The target is an HTH cro/C1-type domain-containing protein from Cyanobacteriota, possibly just one domain of it.

Target sequence: MTLTFDQTKYSQLLMETLPQVIDSEREYERLLAVVEQLHFKSDRTPEEKKLYQLLVTLVELYETEHYPMPEAAPHEILQHIMASSGTRQADLIGILGSSGVVSEVVNGKRAISKSQAKVLADRFKVSPDLFL

Starting nanobody, numbered sequentially along the chain like the target: QVQLQESGGGLVQAGGSLRLSCAASGSLFFRSDMGWYRQAPGKQRELLASINTDGRTYYADSVKDRFTISRDNAKNTVYLQINSLKPEDTAVYYCNSFRINSSGGALLYWGQGTQVTVSS

This is the structural model for those sequences.
């Protein structure tokens, strides 16, 4: 089944939603609620998927500016990425080094090298700066 | 602002059970992976369990079969059911939320922790 993007439907969604760069907590909460509704909708149209991407971008811009992140240790970031992706330490043997090296890196006993960070970033499709 | 508040800790006898809760506010909770860590005195924090946005779970080997993580996206709450408790499980238990944003940056938030004490 092929769904084609309908410019008229997208224009109607934009008029109903009135997305804009978020400059207040009230506007943030309003657009966050729309993101949540779209997120849980089971049969999103191509137009709704496009609106969802736009709204997530706007919401994240506001969050980055107004909700600064605590620093996280690189090995804790790696642990979360591994847990989220179902990656086990054994899957990283040969990629990061021996099983001992993998264990030390994952548990924060050994710093992640620049070359290891690039390999991890390519594998997980994230910025290598997360690991440095 | 994202805030995570753990509850449900306390004193329990060995063999007992507790249900820990973590309520989140002011975030894209439904897009975040949720996790539970613990830190015993003099030890590093260890990851116990996590649950992603699709409901897929991870458990550390040390707690597998005794602990169960679940999430209720309507209430913005994650739970950790901890069963067959041993004195070695005594620790402060932390909830966290994690996601990679669209720019490839990490968003990692921690709660303040709840104490679990298991007596013999």
């Amino acid at each position: 089944m092929t769904l084609t993007f309908d410019q008229t439907k997208y224009s109607q969604l934009l008029m109903e939603t009135l997305p804009q760069v978020i400059d207040s907590e009230r506007e943030y909460e309003r657009l966050l609620a729309v993101v949540e509704q779209l997120h849980f909708k089971s049969d999103r149209t191509p137009e709704e998927k496009k609106l969802y991407q736009l709204l997530v971008t706007l919401v994240e811009l506001y969050e980055t500016e107004h909700y600064p992140m605590p620093e996280a240790a690189p090995h804790e970031i790696l642990q979360h990425i591994m847990a989220s992706s179902g990656t086990r330490q054994a899957d990283l043997i040969g990629i990061l080094g021996s099983s001992g090296v993998v264990s030390e890196v994952v548990n924060g006993k050994r710093a992640i090298s620049k070359s290891q960070a690039k390999v991890l970033a390519d594998r997980f499709k994230v910025s290598p700066d997360l690991f440095l | 602002q994202v805030q995570l508040q753990e509850s449900g800790g306390g004193l329990v006898q060995a063999g007992g059970s507790l249900r820990l809760s973590c309520a989140a506010s002011g975030s894209l909770f439904f897009r975040s992976d949720m996790g539970w860590y613990r830190q015993a005195p003099g030890k590093q924090r260890e990851l116990l369990a996590s649950i992603n946005t699709d409901g897929r779970t991870y458990y550390a080997d040390s707690v597998k079969d005794r602990f169960t993580i679940s999430r209720d996206n309507a209430k913005n709450t994650v739970y950790l059911q901890i069963n067959s408790l041993k004195p070695e499980d005594t620790a402060v238990y932390y909830c966290n939320s994690f996601r990679i944003n669209s720019s490839g940056g990490a968003l990692l938030y921690w709660g303040q922790g709840t104490q679990v004490t298991v007596s013999s």

All structures and binding effects here are computed predictions that experiments would have to confirm.

## Candidate 1: positions 52 and 58

Is it correct to say that N52→T + Y58→W is predicted to outperform the starting design? Yes, it comes out ahead, and both edits are carried forward.

Both sit in the binder's CDR2. Position 52 only grazes the target's S84 before and after, while W58 rests on the target's A83 as the tyrosine did. The larger ring may cover that small helical side chain better, but neither edit can be credited alone. Nearby, the binder's framework L47 comes to lie against the target's H80.

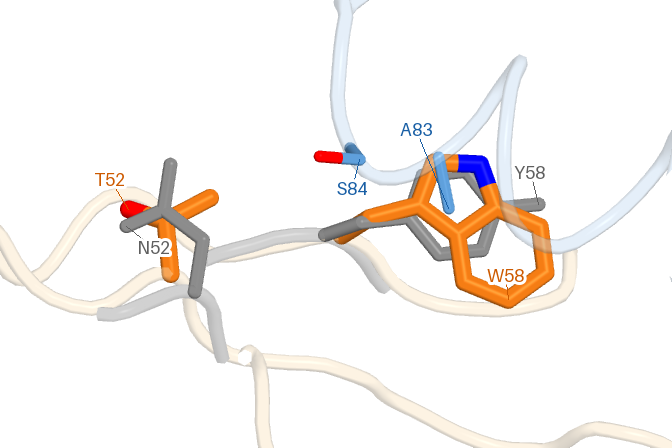
N52→T + Y58→W beside the target's A83 and S84, with old side chains in gray, new ones in orange and target residues in blue. Dashes in these pictures mark polar contacts in a single prediction; the text follows the consensus of the predictions, so the two can differ.

## Candidate 2: position 98

Imagine a binder that differs from the best design so far only by F98→L. How would its predicted affinity compare? It is lower, so F98 stays.

In CDR3, F98 lies against H80 and I81 on a target helix. Leucine keeps H80 but loses I81, and the binder's Y37 and L47 also let go of H80. Hydrophobicity alone seems insufficient: the broad ring probably fills this spot and supports the packing around it.

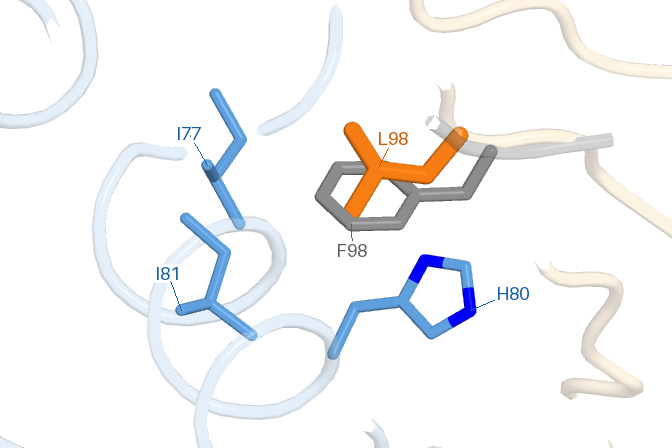
F98→L with the target's I77, H80 and I81.

## Candidate 3: positions 98 and 105

Should F98→L + G105→F be considered a predicted gain in binding? No, it loses ground, and the pair is dropped.

L98 again misses the target's I81. Further along CDR3, G105 only brushed the target's L130, whereas phenylalanine settles on the target's M69. The binder's Y37 loses its hydrogen bond to the target's H80, and the binder's L108 slips off that histidine. A new ring elsewhere apparently does not replace the one at 98.

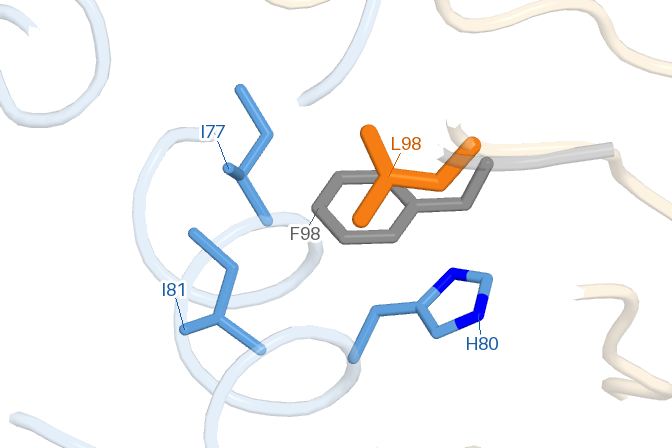
The F98→L edit of this pair, with the target's I77, H80 and I81.

## Candidate 4: positions 31 and 98

What is the expected binding outcome of R31→L + F98→L? Probably greatly diminished binding, so neither edit is kept.

R31, in CDR1, forms a salt bridge with the target's E60. Leucine has no charge to offer and only skims the target's H39 and Y52, while L98 once more loses the target's I81. Since F98→L alone costs less, the arginine likely matters too, as a positive partner for an acidic stretch of helix.

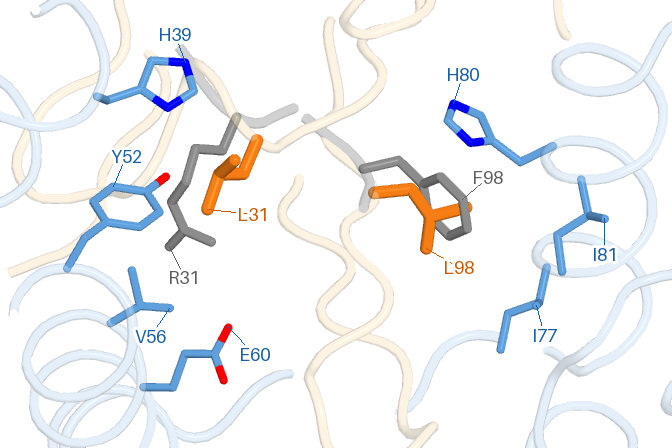
R31→L + F98→L with target residues including H39, Y52, E60, H80 and I81.

## Candidate 5: position 98

Is predicted binding gained or reduced with F98→N? It is sharply reduced, and the edit is discarded.

Asparagine still touches the target's H80 and even hydrogen-bonds to it. But it loses the target's I81, and the binder's Y37 and L47 lose their hold on H80. The new polar bond appears to be a poor trade for a large nonpolar face.

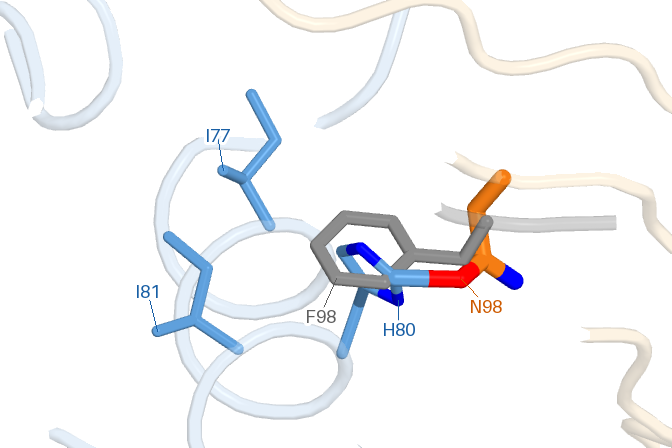
F98→N with the target's I77, H80 and I81.

## Candidate 6: position 101

Is the N101→M variant predicted to be a stronger or weaker binder than the best design so far? Neither: it is about on par, and N101 stays.

This CDR3 asparagine hardly reaches the target's E60, while methionine lies against both E60 and T64. Those polar partners may offer little reward for a greasy side chain. Added contact need not mean a better design.

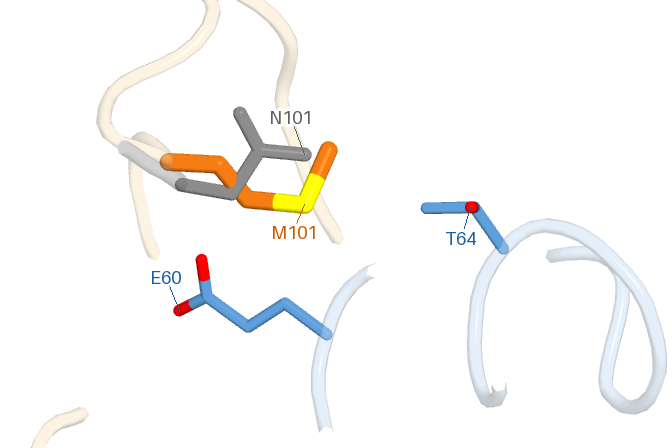
N101→M with the target's E60 and T64.

## Candidate 7: position 98

Does F98→I outperform the best design so far in modelled binding? No, it underperforms and is set aside.

Like leucine, isoleucine meets the target's H80 without reaching I81, and the binder's Y37 loses its hydrogen bond and packing with H80. Moving the branch point does not seem to supply the reach or flatness of phenylalanine.

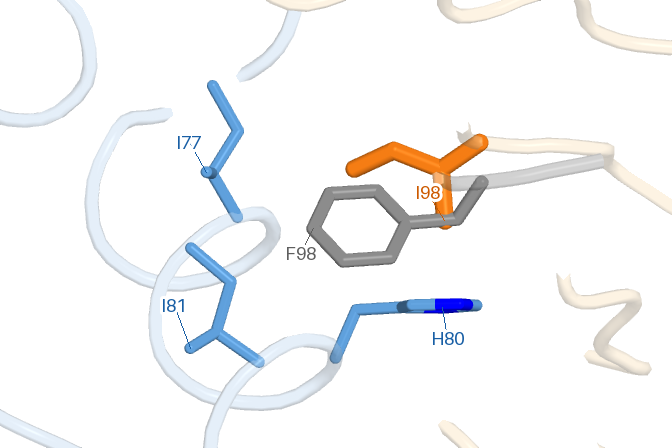
F98→I with the target's I77, H80 and I81.

## Candidate 8: positions 27 and 98

Suppose the best design so far carries S27→T + F98→T. How would its computed affinity compare? It is much lower, and both edits are left behind.

In CDR1, S27 hydrogen-bonds to the target's Y28 and packs against L32; threonine has only a faint touch on either. T98 keeps the target's H80 but loses I81, and the binder's Y37 and L47 disengage from H80. That resembles the other replacements of F98, though the cost cannot be divided between the two edits.

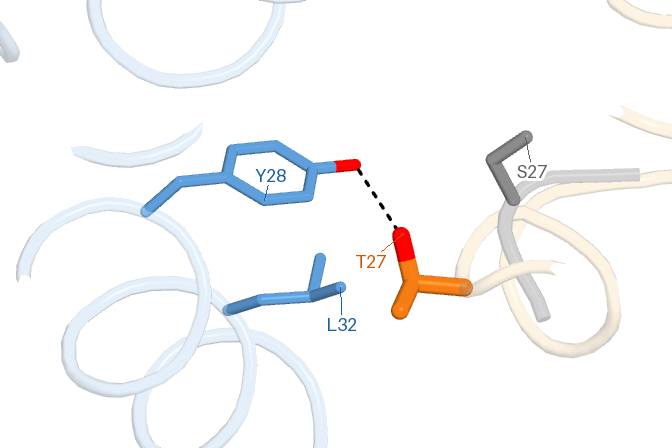
S27→T with the target's Y28 and L32, the old binder laid onto the new pose.

## Candidate 9: positions 30 and 98

Does F30→H + F98→P count as a predicted gain in binding? No, it fares far worse and is not adopted.

The binder's F30, in CDR1, normally nestles among the target's L32, V35, E36, H39 and F40. Histidine is more polar, and proline at 98 removes a ring from the target's H80 and I81 while constraining the backbone. This candidate cannot be placed reliably on the target, so its contacts are unknown. Disturbing both aromatic sites at once is a plausible cause.

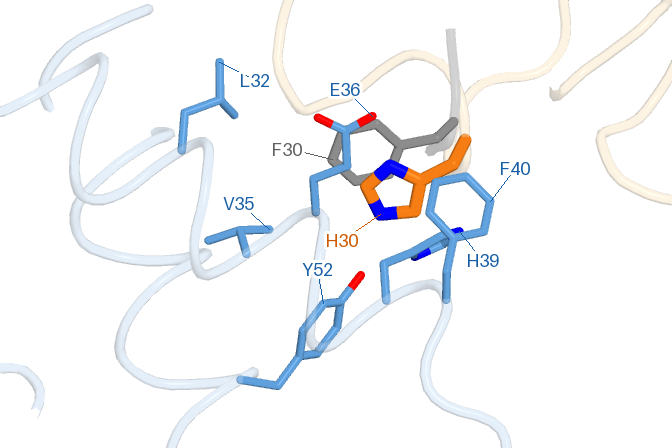
F30→H laid onto the earlier design's pose, with the target's L32, V35, E36, H39, F40 and Y52.

## Candidate 10: position 104

What should we expect from G104→T? Probably diminished binding, so the glycine remains.

G104, in CDR3, makes a backbone-to-backbone hydrogen bond with S127 in a target loop. Threonine holds no lasting contact with the target, and the binder's S102 loses its hydrogen bonds to the target's E60. Glycine may permit a bend or close approach that a branched side chain hinders.

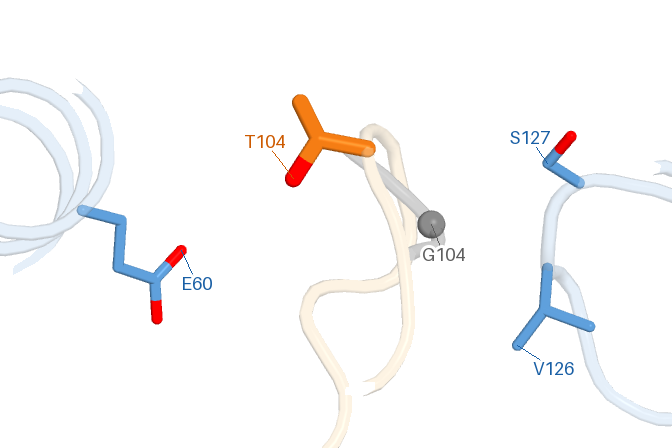
G104→T with the target's E60, V126 and S127.

## Candidate 11: position 32

Is modelled binding gained or reduced with S32→G? It is gained, and this becomes the best design so far.

Neither serine nor glycine at this CDR1 position makes a stable contact with the target, so the contacts do not explain the result. Glycine might let the loop settle more comfortably between the binder's R31 and D33, but that is conjecture.

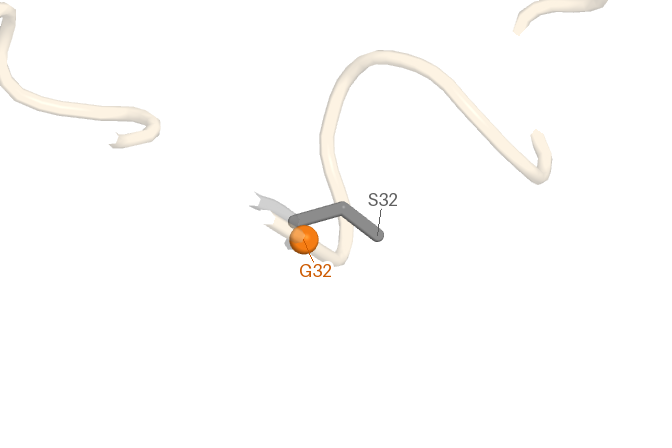
S32→G, with no target residue close enough to be drawn.

## Candidate 12: positions 100 and 109

Is I100→M + Y109→W predicted to bind more strongly or more weakly than the best design so far? About equally, and the pair is not kept.

Both CDR3 replacements largely repeat the old jobs. M100 packs against the target's I81 and V126, as isoleucine did. W109 retains the hydrogen bond to the backbone of the target's Y67 and the contact with M69, though it loses P70. Similar chemistry seems tolerated here, at least in combination.

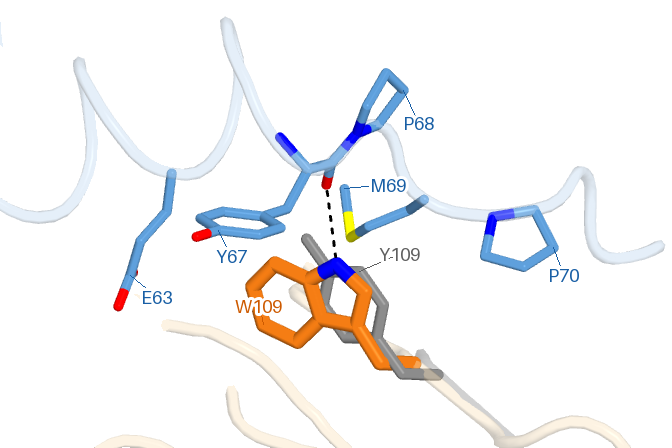
Y109→W with the target's E63, Y67, P68, M69 and P70.

## Candidate 13: position 108

Would it be accurate to say that L108→Q is predicted to outperform the best design so far? No, it falls far behind and is rejected.

L108, in CDR3, lies against the target's H80. Glutamine touches the target's A72 instead, and the binder's L47 also parts from H80. A polar amide is probably ill suited to the largely nonpolar packing around this histidine.

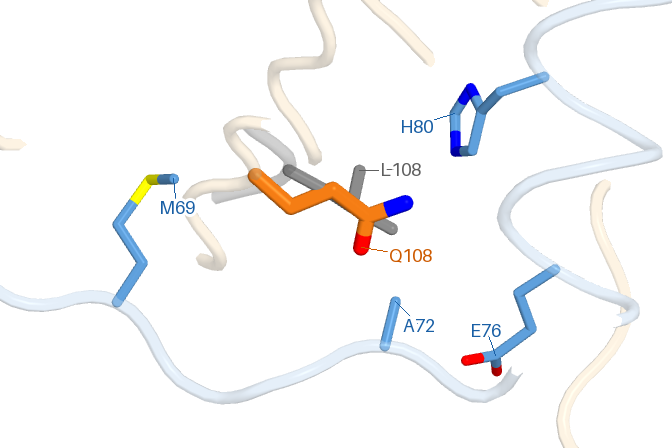
L108→Q with the target's M69, A72, E76 and H80.

## Candidate 14: position 108

Picture the best design so far with only L108→M. How would its expected affinity compare? It is lower, so leucine stays.

Methionine keeps the target's H80 and adds A72 and I77, but the binder's Y109 loses its hydrogen bond to the backbone of the target's Y67. The setback is smaller than with glutamine, which suggests that nonpolar character helps and that leucine's compact, branched shape fits better still.

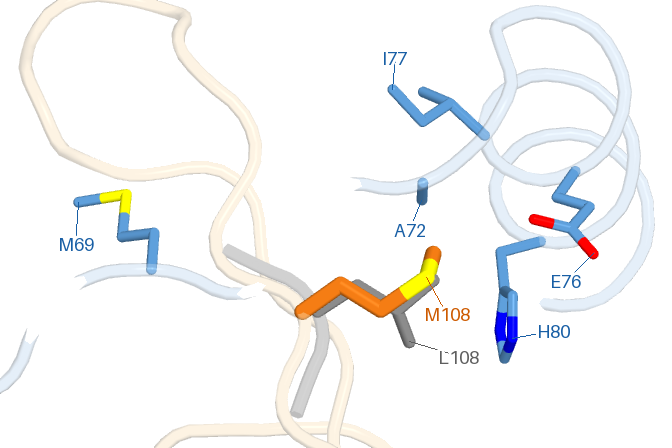
L108→M with the target's M69, A72, E76, I77 and H80.

## Candidate 15: positions 52 and 106

Should T52→E + A106→Y be seen as a predicted gain in binding? No, it is a loss, and neither edit goes forward.

Glutamate in CDR2 only grazes the target's S84, as threonine did. Tyrosine in CDR3 meets the same target residues as alanine, I77 and L130. Meanwhile, the binder's R31 loses a salt bridge to the target's E63, and the binder's D33 loses a hydrogen bond to S84. The added charge or the added bulk could be responsible.

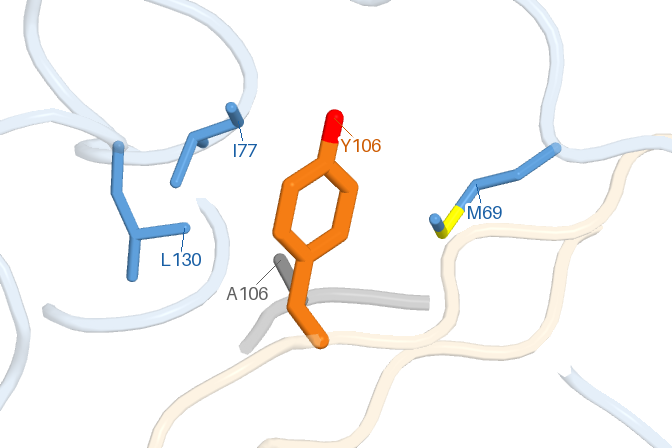
A106→Y with the target's M69, I77 and L130.

## Candidate 16: position 106

What is the expected binding outcome of A106→V? Probably improved binding, and the edit is carried forward.

Valine keeps the target's L130 and exchanges I77 for M69. Elsewhere, the binder's R99 gains a salt bridge with the target's E60, and the binder's D33 and F98 pack against the target's S84. A modest increase in nonpolar size seems to suit the space between methionine and leucine, perhaps seating CDR3 better.

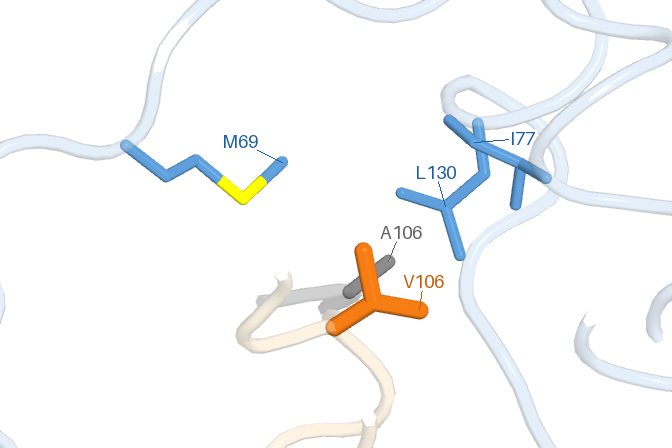
A106→V with the target's M69, I77 and L130.

## Candidate 17: position 105

Is computed binding gained or reduced with G105→F? It is greatly reduced, and G105 is retained.

Glycine lightly touches the target's L130, whereas phenylalanine finds no steady partner. Its binder neighbors also suffer: G104 loses its backbone hydrogen bond to the target's S127, and V106 leaves the target's M69. In candidate 3 the same ring did reach M69, so its effect may depend on the surrounding loop, which it appears to disrupt here.

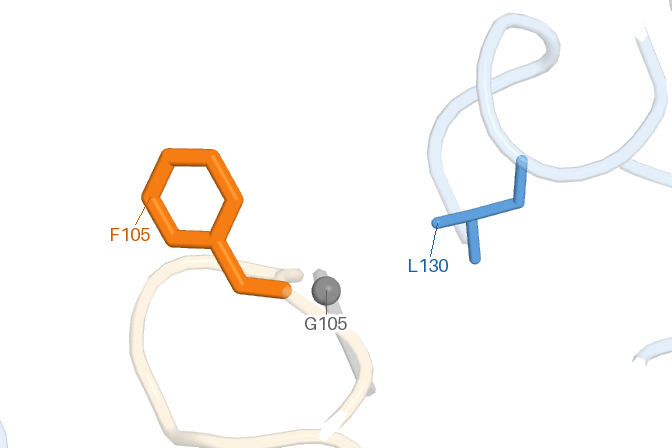
G105→F with the target's L130.

## What the target wants

The best design overall is candidate 16, carrying S32→G + N52→T + Y58→W + A106→V. It is predicted to bind far better than the start, with a confidently modelled interface.

Final sequence: QVQLQESGGGLVQAGGSLRLSCAASGSLFFRGDMGWYRQAPGKQRELLASITTDGRTWYADSVKDRFTISRDNAKNTVYLQINSLKPEDTAVYYCNSFRINSSGGVLLYWGQGTQVTVSS

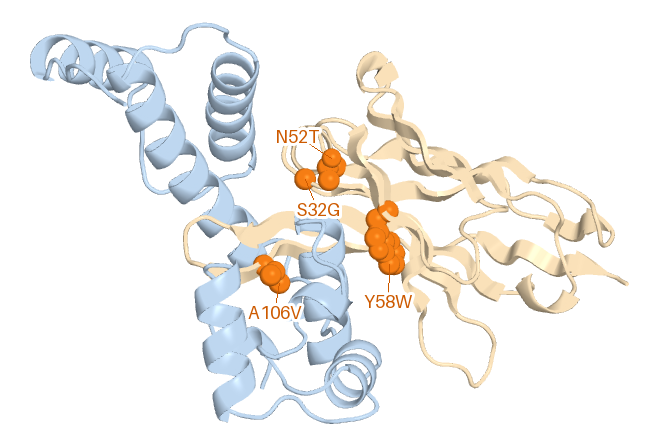
The whole final complex, with the target in pale blue, the binder in pale orange and side chains that differ from the start as orange spheres.

The predictions favor close packing around the target's H80. That means an aromatic F98 that also reaches I81, and a branched, nonpolar L108, supported by the binder's framework Y37 and L47. The binder's F30 occupies another site, among the target's L32, V35, H39 and F40, though it is never edited alone.

They also favor positive charge facing the target's acidic residues: the binder's R31 and R99 near E60 and E63, and its R45 at E76. A small hydrophobic valine suits binder position 106, against the target's M69 and L130, and glycine is preferred at 32, 104 and 105. The binder's T52 and W58, beside the target's S84 and A83, are supported only as a pair.

The predictions argue against smaller or polar side chains at binder position 98, glutamine or methionine at 108, and bulk at 104 or 105. Removing the charge at 31 also looks costly. Above all, they discourage buying a new contact at the expense of those around the target's H80.